The surface covered by the binder on its target, a putative bacterial acetyltransferase, had two contrasting parts. One was a helical patch rich in aromatic and aliphatic side chains. Beside it lay strands and loops that presented acidic and other polar groups among their nonpolar ones.

Target sequence: MVEHLPKTLATLKEMKQKIDTVSKEQYQEVVEVWEASVRATHHFLKEEDITYFKPLILNTYLDAVTLRCIKDEDQNIVGFLGVAEGNLEMLFIAPKYRGKRIGKTLLDYAINNLGVTKVDVNEQNEQAVGFYKHCGFEVINRSELDSTGKPYPILHMKLKK

Starting sequence of the 63-residue minibinder: EPVLKRVIVEEDALGRRTILDKYNDDHYVLMLTDKNGKVLKERRMNRREFLEWMQTGAVFQQF

Computed backbone of the complex, before any changes:
Amino acid sequence: MVEHLPKTLATLKEMKQKIDTVSKEQYQEVVEVWEASVRATHHFLKEEDITYFKPLILNTYLDAVTLRCIKDEDQNIVGFLGVAEGNLEMLFIAPKYRGKRIGKTLLDYAINNLGVTKVDVNEQNEQAVGFYKHCGFEVINRSELDSTGKPYPILHMKLKK
Amino acid sequence: EPVLKRVIVEEDALGRRTILDKYNDDHYVLMLTDKNGKVLKERRMNRREFLEWMQTGAVFQQF
Repeated sequence: MVEHLPKTLATLKEMKQKIDTVSKEQYQEVVEVWEASVRATHHFLKEEDITYFKPLILNTYLDAVTLRCIKDEDQNIVGFLGVAEGNLEMLFIAPKYRGKRIGKTLLDYAINNLGVTKVDVNEQNEQAVGFYKHCGFEVINRSELDSTGKPYPILHMKLKK
Repeated sequence: EPVLKRVIVEEDALGRRTILDKYNDDHYVLMLTDKNGKVLKERRMNRREFLEWMQTGAVFQQF
């Protein structure tokens, strides 16, 4: 009885935020979600940075990860994730859909269905660091410089058991 | 093997280009060329190495 009620309630919540696959025809839409998200949340991100990463993401990076998304009622992608080899490589939410637990829903899916145990995040992105800590990740290492030698520290985080 | 995708990532004031070539899902080549197209440096990467290069060299946000 109690088990039946919780399952029904949980099913209703989950059916509001269905996790879908992403086809290659949707890559442009995914990149636009990425662009909108970074423009809204990374005010230090310059146009040159977006120009640098956008073609790499569109033409190579999206093919290199396992993609999943959440869509709104009009079938527009409003959030997506990318996973490779236990690492959460991408998690981006369209700005007007932030605060609706879409990020948590996607992350839980990545942990439970795609085997995610690790994420790397810029130390300066305090909101994202706080989000991952709240979701059960802990910092296990820190890199002072990025791969280009620039002083943008990276926190390496792993899911607590 | 033909290049499946080529991305010209950046060009500096001296005309040097950073180019990423994808040959297949496990074969990438990152190059620095001079203004005449001469390869100055190159790095062959598999899929894992490419993802790490994108993540550590390009991570702005994962949320």

At the outset, the binder's first two strands and its helix lay against target Tyr52, Leu56, Thr60 and Tyr61, while its C-terminal loop reached target Leu91 and Phe131. All structures and binding effects described here were computed, not measured. Each mutant was compared with the parent sequence, meaning the best design obtained up to that point.

Swapping in V59G was predicted to make the binder stronger. Binder Val59, in the C-terminal loop, had only grazed target Asn122, and glycine did the same, so the contacts did not explain the gain. Glycine allows backbone angles that a branched residue resists, and it may have let the loop settle with less strain. This mutant became the parent sequence.

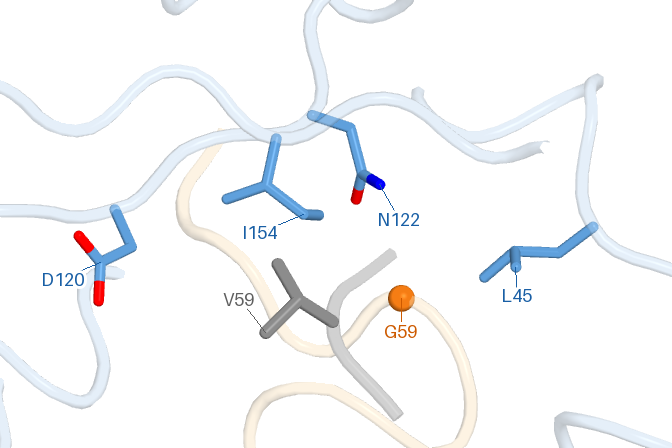
V59G near target Asp120 and Asn122, with the old side chain in gray, the new residue in orange and the target's residues in blue. Only one of the repeated predictions is pictured each time, with dashes for its possible hydrogen bonds; the text counts only contacts that most of the models share.

For F60W, the predicted affinity did not depart appreciably from that of the parent sequence. Phe60, in the same binder loop, rested against target Trp34, Phe53 and Ile57. The larger indole kept these partners and reached target Tyr61 and Phe92, while binder Gln55 gained a hydrogen bond to target Glu89. The broader contact brought no evident advantage, and the mutation was not kept.

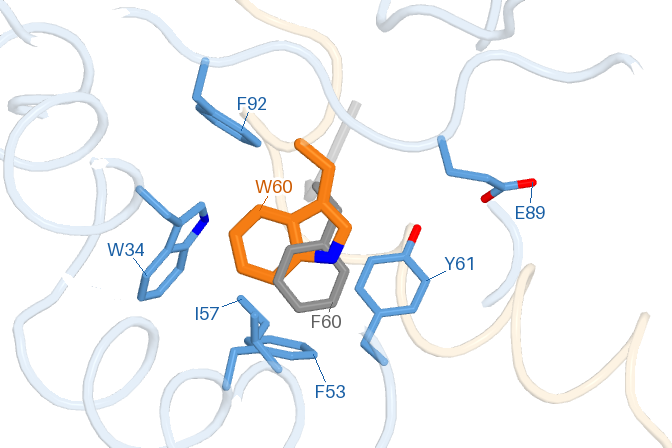
F60W among target Trp34, Phe53, Ile57, Tyr61 and Phe92.

The R47I mutant was judged detrimental to predicted binding. From the binder helix, Arg47 had formed a salt bridge with target Glu85 and a hydrogen bond to the backbone of target Ala64. Isoleucine, short and uncharged, could make neither and merely brushed Ala64. The loss of these polar links was the likely cause, and arginine was retained.

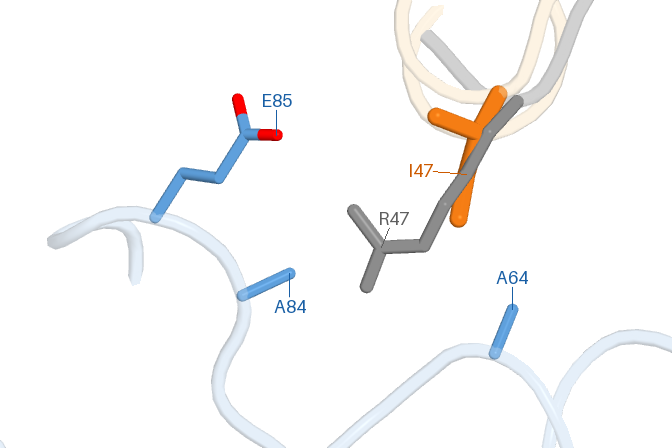
R47I beside target Ala64, Ala84 and Glu85.

The V9I/F60M mutant was expected to bind far more tightly than the parent sequence. On the binder's first strand, Ile9 met target Tyr52 and Leu56 as valine had, but with an extra carbon to bury. In the loop, flexible Met60 preserved the contacts with target Trp34, Phe53 and Ile57 and added Tyr61. New hydrogen bonds also joined binder Trp53 and Thr56 to target Ser147, and binder Gln55 to the backbone of target Leu88. A closer nonpolar fit was a plausible explanation, although neither mutation could be credited alone. Both were carried forward.

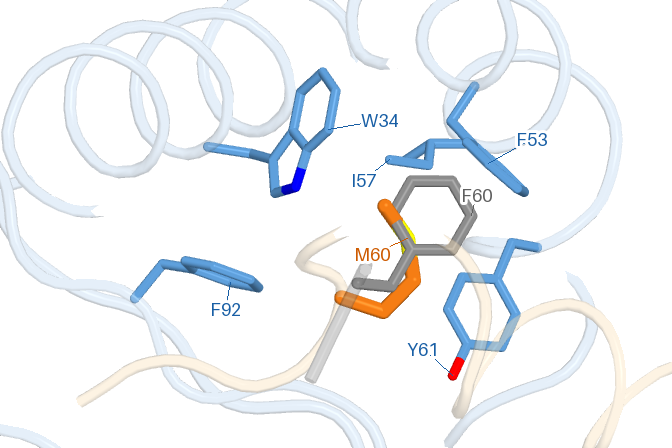
F60M, from the V9I/F60M pair, with target Trp34, Phe53, Ile57 and Tyr61.

M54F, applied to this new parent sequence, yielded a much looser binder in the prediction. Met54 projected from the binder helix into the patch formed by target Phe53, Leu56, Ile57 and Tyr61. Phenylalanine touched the same residues, but binder Gln55 and Thr56 lost their hydrogen bonds to the target backbone. The rigid ring may have displaced the helix where methionine could bend to fit. Met54 was kept.

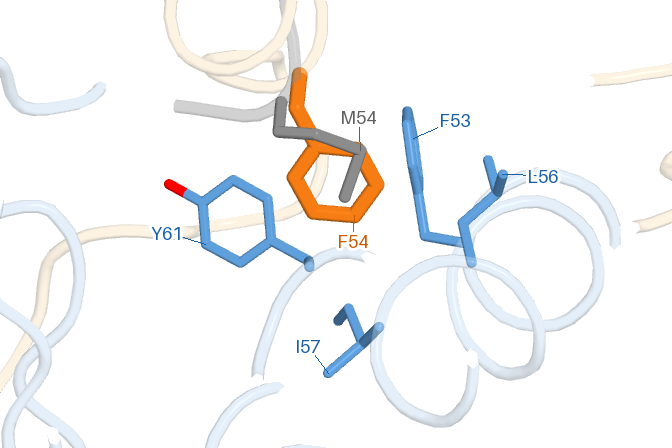
M54F against target Phe53, Leu56, Ile57 and Tyr61.

Introducing T18K left predicted binding about as strong as before. Thr18, on the binder's second strand, lay against target Tyr52, and lysine maintained that contact without finding a partner for its charge. The position appeared to accommodate either residue, and the parent sequence was unchanged.

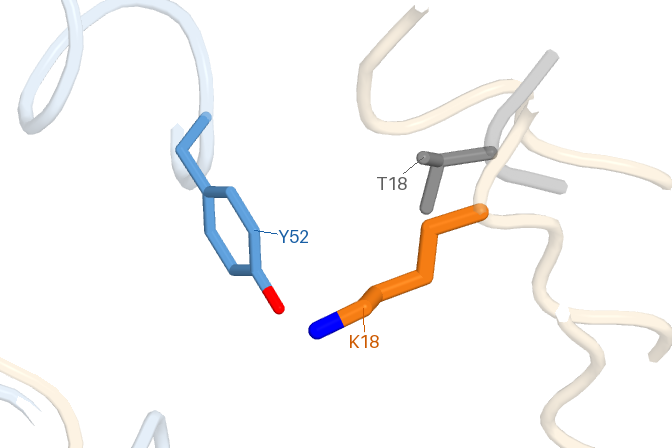
T18K next to target Tyr52.

With F50L, computed affinity declined steeply from that of the parent sequence. Phe50 of the binder helix had spanned target Thr60 and Tyr61, whereas leucine reached only Thr60. Contacts shifted elsewhere too: binder Val7 lost target Leu56, and binder Arg48 gained a salt bridge to target Glu89. New polar contacts apparently could not replace the packing of one aromatic ring against another, and the mutation was discarded.

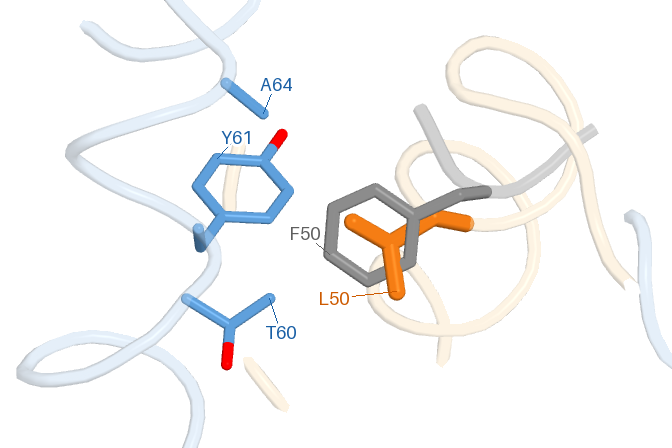
F50L with target Thr60, Tyr61 and Ala64.

The computed verdict on Y28F was unfavorable. Tyr28, on the binder's third strand, made only glancing contact with target Ala64, and phenylalanine made no lasting contact at all. Binder Thr18 also lost target Tyr52, and binder Thr56 lost its hydrogen bond to the backbone of target Ser147. Since only a hydroxyl had been removed, that group may have helped indirectly to position the binder. Tyrosine stayed.

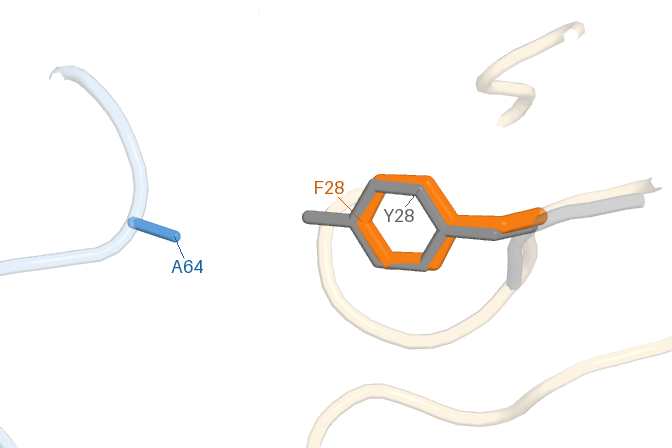
Y28F near target Ala64.

The Y28I mutant was predicted to bind much less tightly than the parent sequence. Isoleucine exchanged the marginal contact with target Ala64 for an equally faint one with Thr60. Meanwhile, binder Val7 and Leu20 came away from target Leu56 and Thr60, respectively. Together, the two mutants at this position suggested that both ring and hydroxyl supported the arrangement of the binder's strands. This mutation was also set aside.

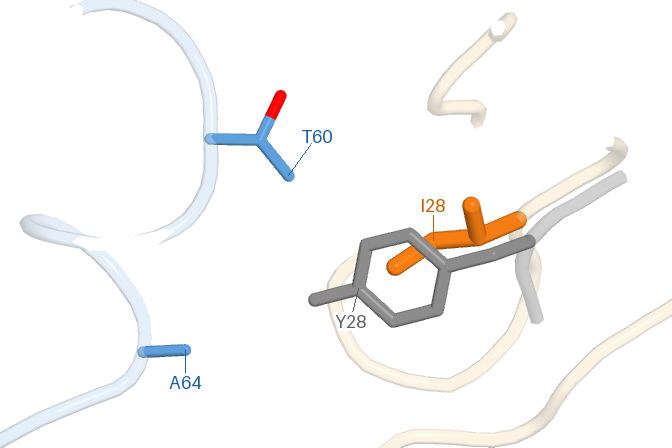
Y28I near target Thr60 and Ala64.

Applying L51R gave a far weaker binder in the model. Leu51, on the binder helix, had nestled against target Tyr61, Ala84 and Glu89. Arginine retained these contacts and formed salt bridges with target Glu85 and Glu89, but binder Arg47 lost its own bridge to Glu85. The two arginines may have competed, and partly burying a charge in place of leucine probably carried a further cost. Leucine was retained.

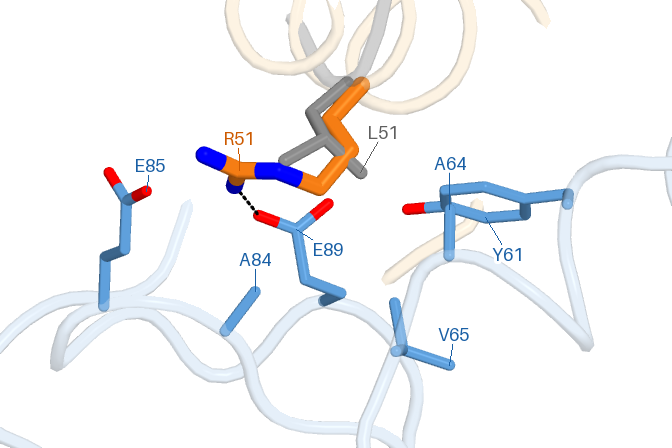
L51R among target Tyr61, Ala84, Glu85 and Glu89.

Substituting K5R was expected to weaken binding. Lys5, on the binder's first strand, leaned on target Asn59. Arginine did likewise and added a hydrogen bond to that residue's backbone, while binder Tyr28 gained contact with target Thr60. These contacts did not account for the decline, and the parent sequence kept its lysine.

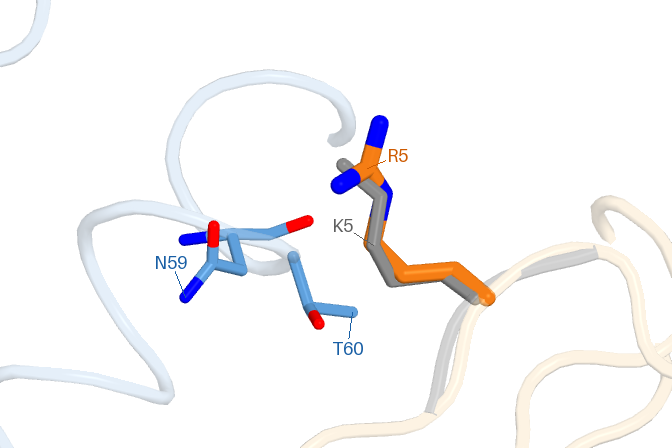
K5R beside target Asn59 and Thr60.

For V7I, predicted affinity fell below that of the parent sequence. Val7, on the same binder strand, sat against target Pro55 and Leu56. Isoleucine kept Pro55 but met target Asn59 instead of Leu56. The longer side chain seemed to fit less well, trading a nonpolar partner for a polar one, and it was not adopted.

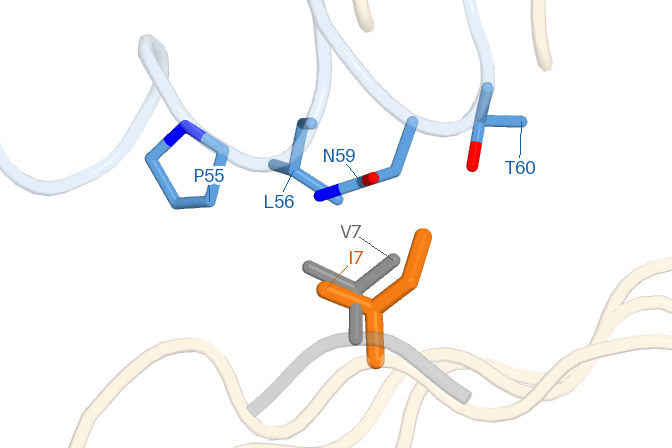
V7I against target Pro55, Leu56 and Asn59.

The Q55R mutant was assessed as beneficial to predicted binding. Gln55 of the binder helix had hydrogen-bonded to target Asn87 and the backbone of Leu88 while lying against Glu89 and Asp120. Arginine gave up those hydrogen bonds for salt bridges to both acidic residues. In the binder loop, Ala58 gained contact with target Asp146, and Phe63 with target Ile93 and Gly103. Charge complementarity probably helped outweigh the losses, which included hydrogen bonds from binder Thr56 to target Ser147. This mutant became the parent sequence.

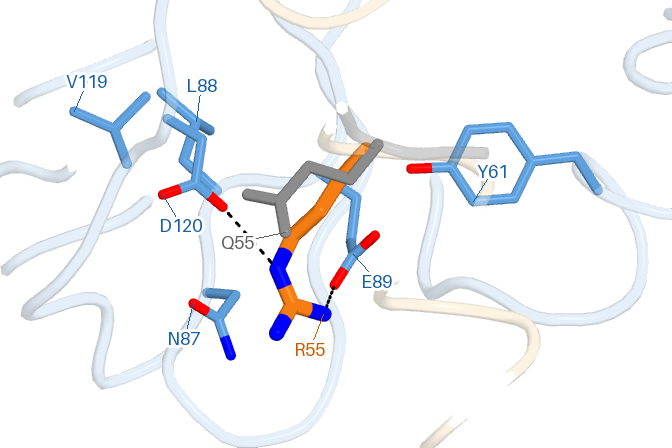
Q55R with target Asn87, Leu88, Glu89 and Asp120.

The I9F mutant was expected to hold the target far less tightly than the parent sequence. Phenylalanine still touched target Tyr52 and Leu56, but its neighbors on the binder's first strand, Lys5 and Glu10, lost target Asn59 and Tyr52, respectively. Binder Met54 also lost target Phe53. The bulky ring may have propped the strand away from the surface, and isoleucine was kept.

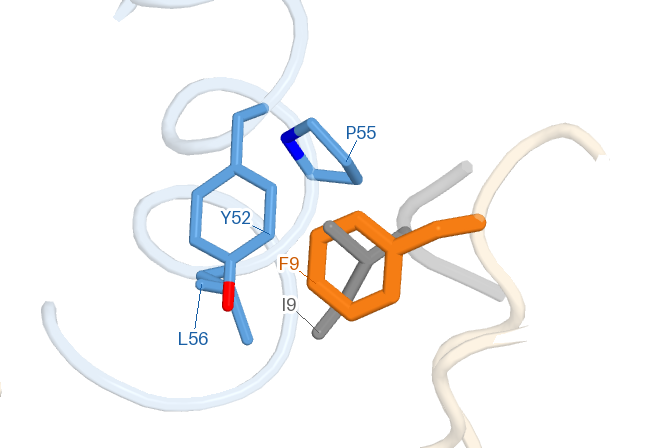
I9F against target Tyr52, Pro55 and Leu56.

I9M, made in the same parent sequence, yielded a binder of about equal predicted strength. Like isoleucine, methionine covered target Tyr52 and Leu56. Binder Lys5 lost target Asn59, while binder Thr18 regained target Tyr52. A flexible nonpolar chain apparently fitted where the aromatic ring had not, but it offered no gain and was not carried forward.

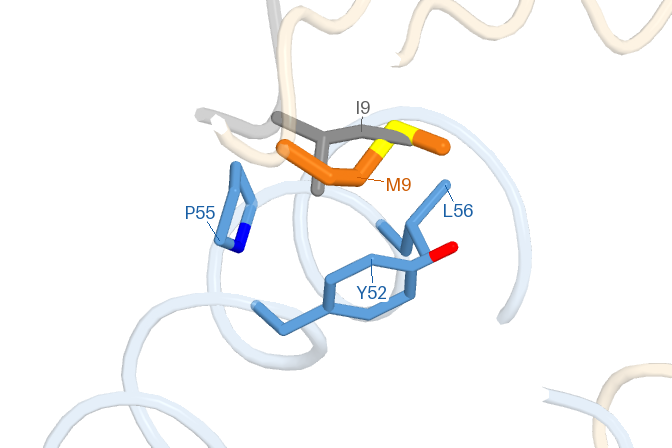
I9M against target Tyr52, Pro55 and Leu56.

Swapping in R55M was predicted to leave the binder much weaker. Methionine still reached from the binder helix to target Asp120, but the salt bridges to that residue and to target Glu89 disappeared. Nearby, binder Leu51 lost its packing against target Ala84. A long side chain alone thus seemed insufficient at this acidic site, pointing to the importance of the charge. Arginine remained.

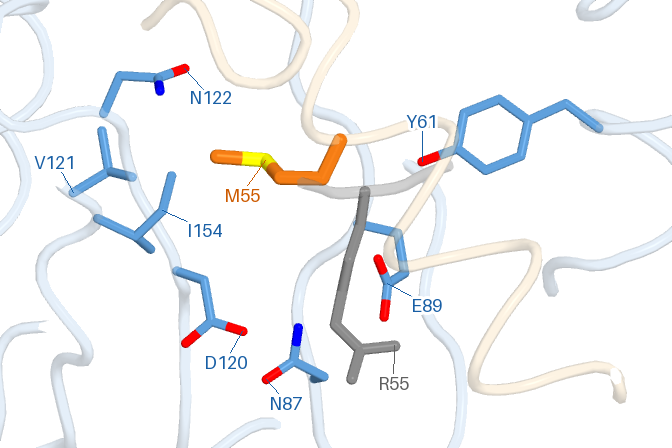
R55M with target Asn87, Glu89 and Asp120.

With W53M, computed affinity stayed close to that of the parent sequence. Trp53 of the binder helix had touched target Tyr52, Leu56 and Ser147, hydrogen-bonding to Ser147 through both its side chain and its backbone. Methionine preserved only the bond made by the binder backbone. The indole therefore seemed to contribute less than its contacts implied, and the parent sequence was left as it was.

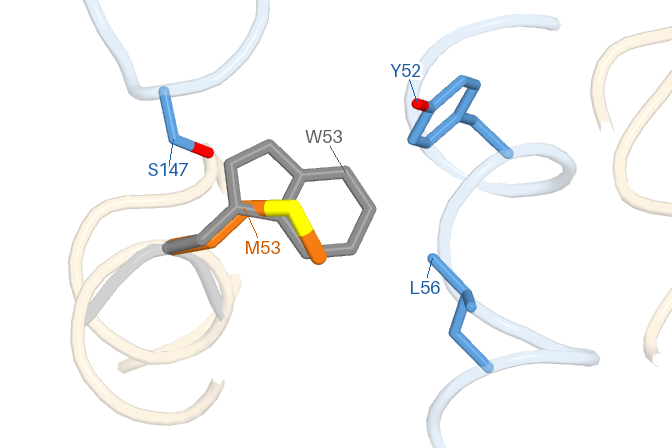
W53M beside target Tyr52, Leu56 and Ser147.

The best design overall was V9I/Q55R/V59G/F60M. Its interface was modelled with confidence, and it was predicted to bind far better than the starting design.

Final sequence: EPVLKRVIIEEDALGRRTILDKYNDDHYVLMLTDKNGKVLKERRMNRREFLEWMRTGAGMQQF

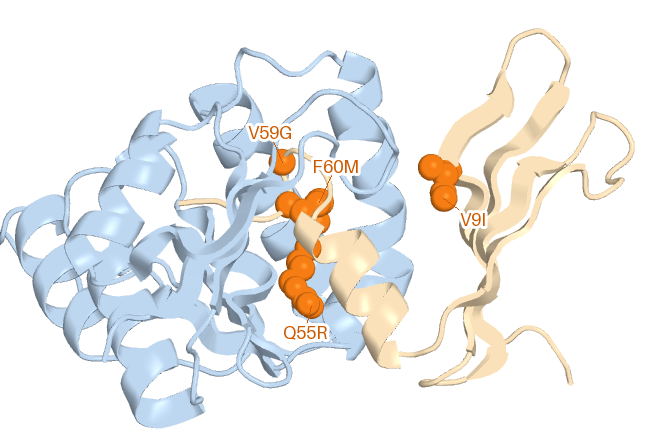
The final complex, with the target in pale blue, the binder in pale orange and the side chains that differ from the start as orange spheres.

Taken together, the predictions favored closely fitted nonpolar side chains over the target's helical patch, from Tyr52 to Tyr61. On the binder, this meant valine at position 7, isoleucine or methionine at 9, phenylalanine at 50, leucine at 51 and methionine at 54. At the acidic border they favored binder Arg47 opposite target Glu85, and binder Arg55 between target Glu89 and Asp120. They also preferred glycine at binder position 59, tyrosine at 28 and lysine at 5. Methionine at 60 was supported only in combination with Ile9, whereas positions 18 and 53 tolerated the one replacement tried at each.

The predictions argued against aromatic rings at binder positions 9 and 54, extra bulk at 7, smaller residues at 28 and 50, a positive charge at 51, and nonpolar replacements for the arginines at 47 and 55. On this surface, additional contacts alone were a poor guide to predicted affinity, which appeared to depend more on matching each side chain's shape and charge to its site.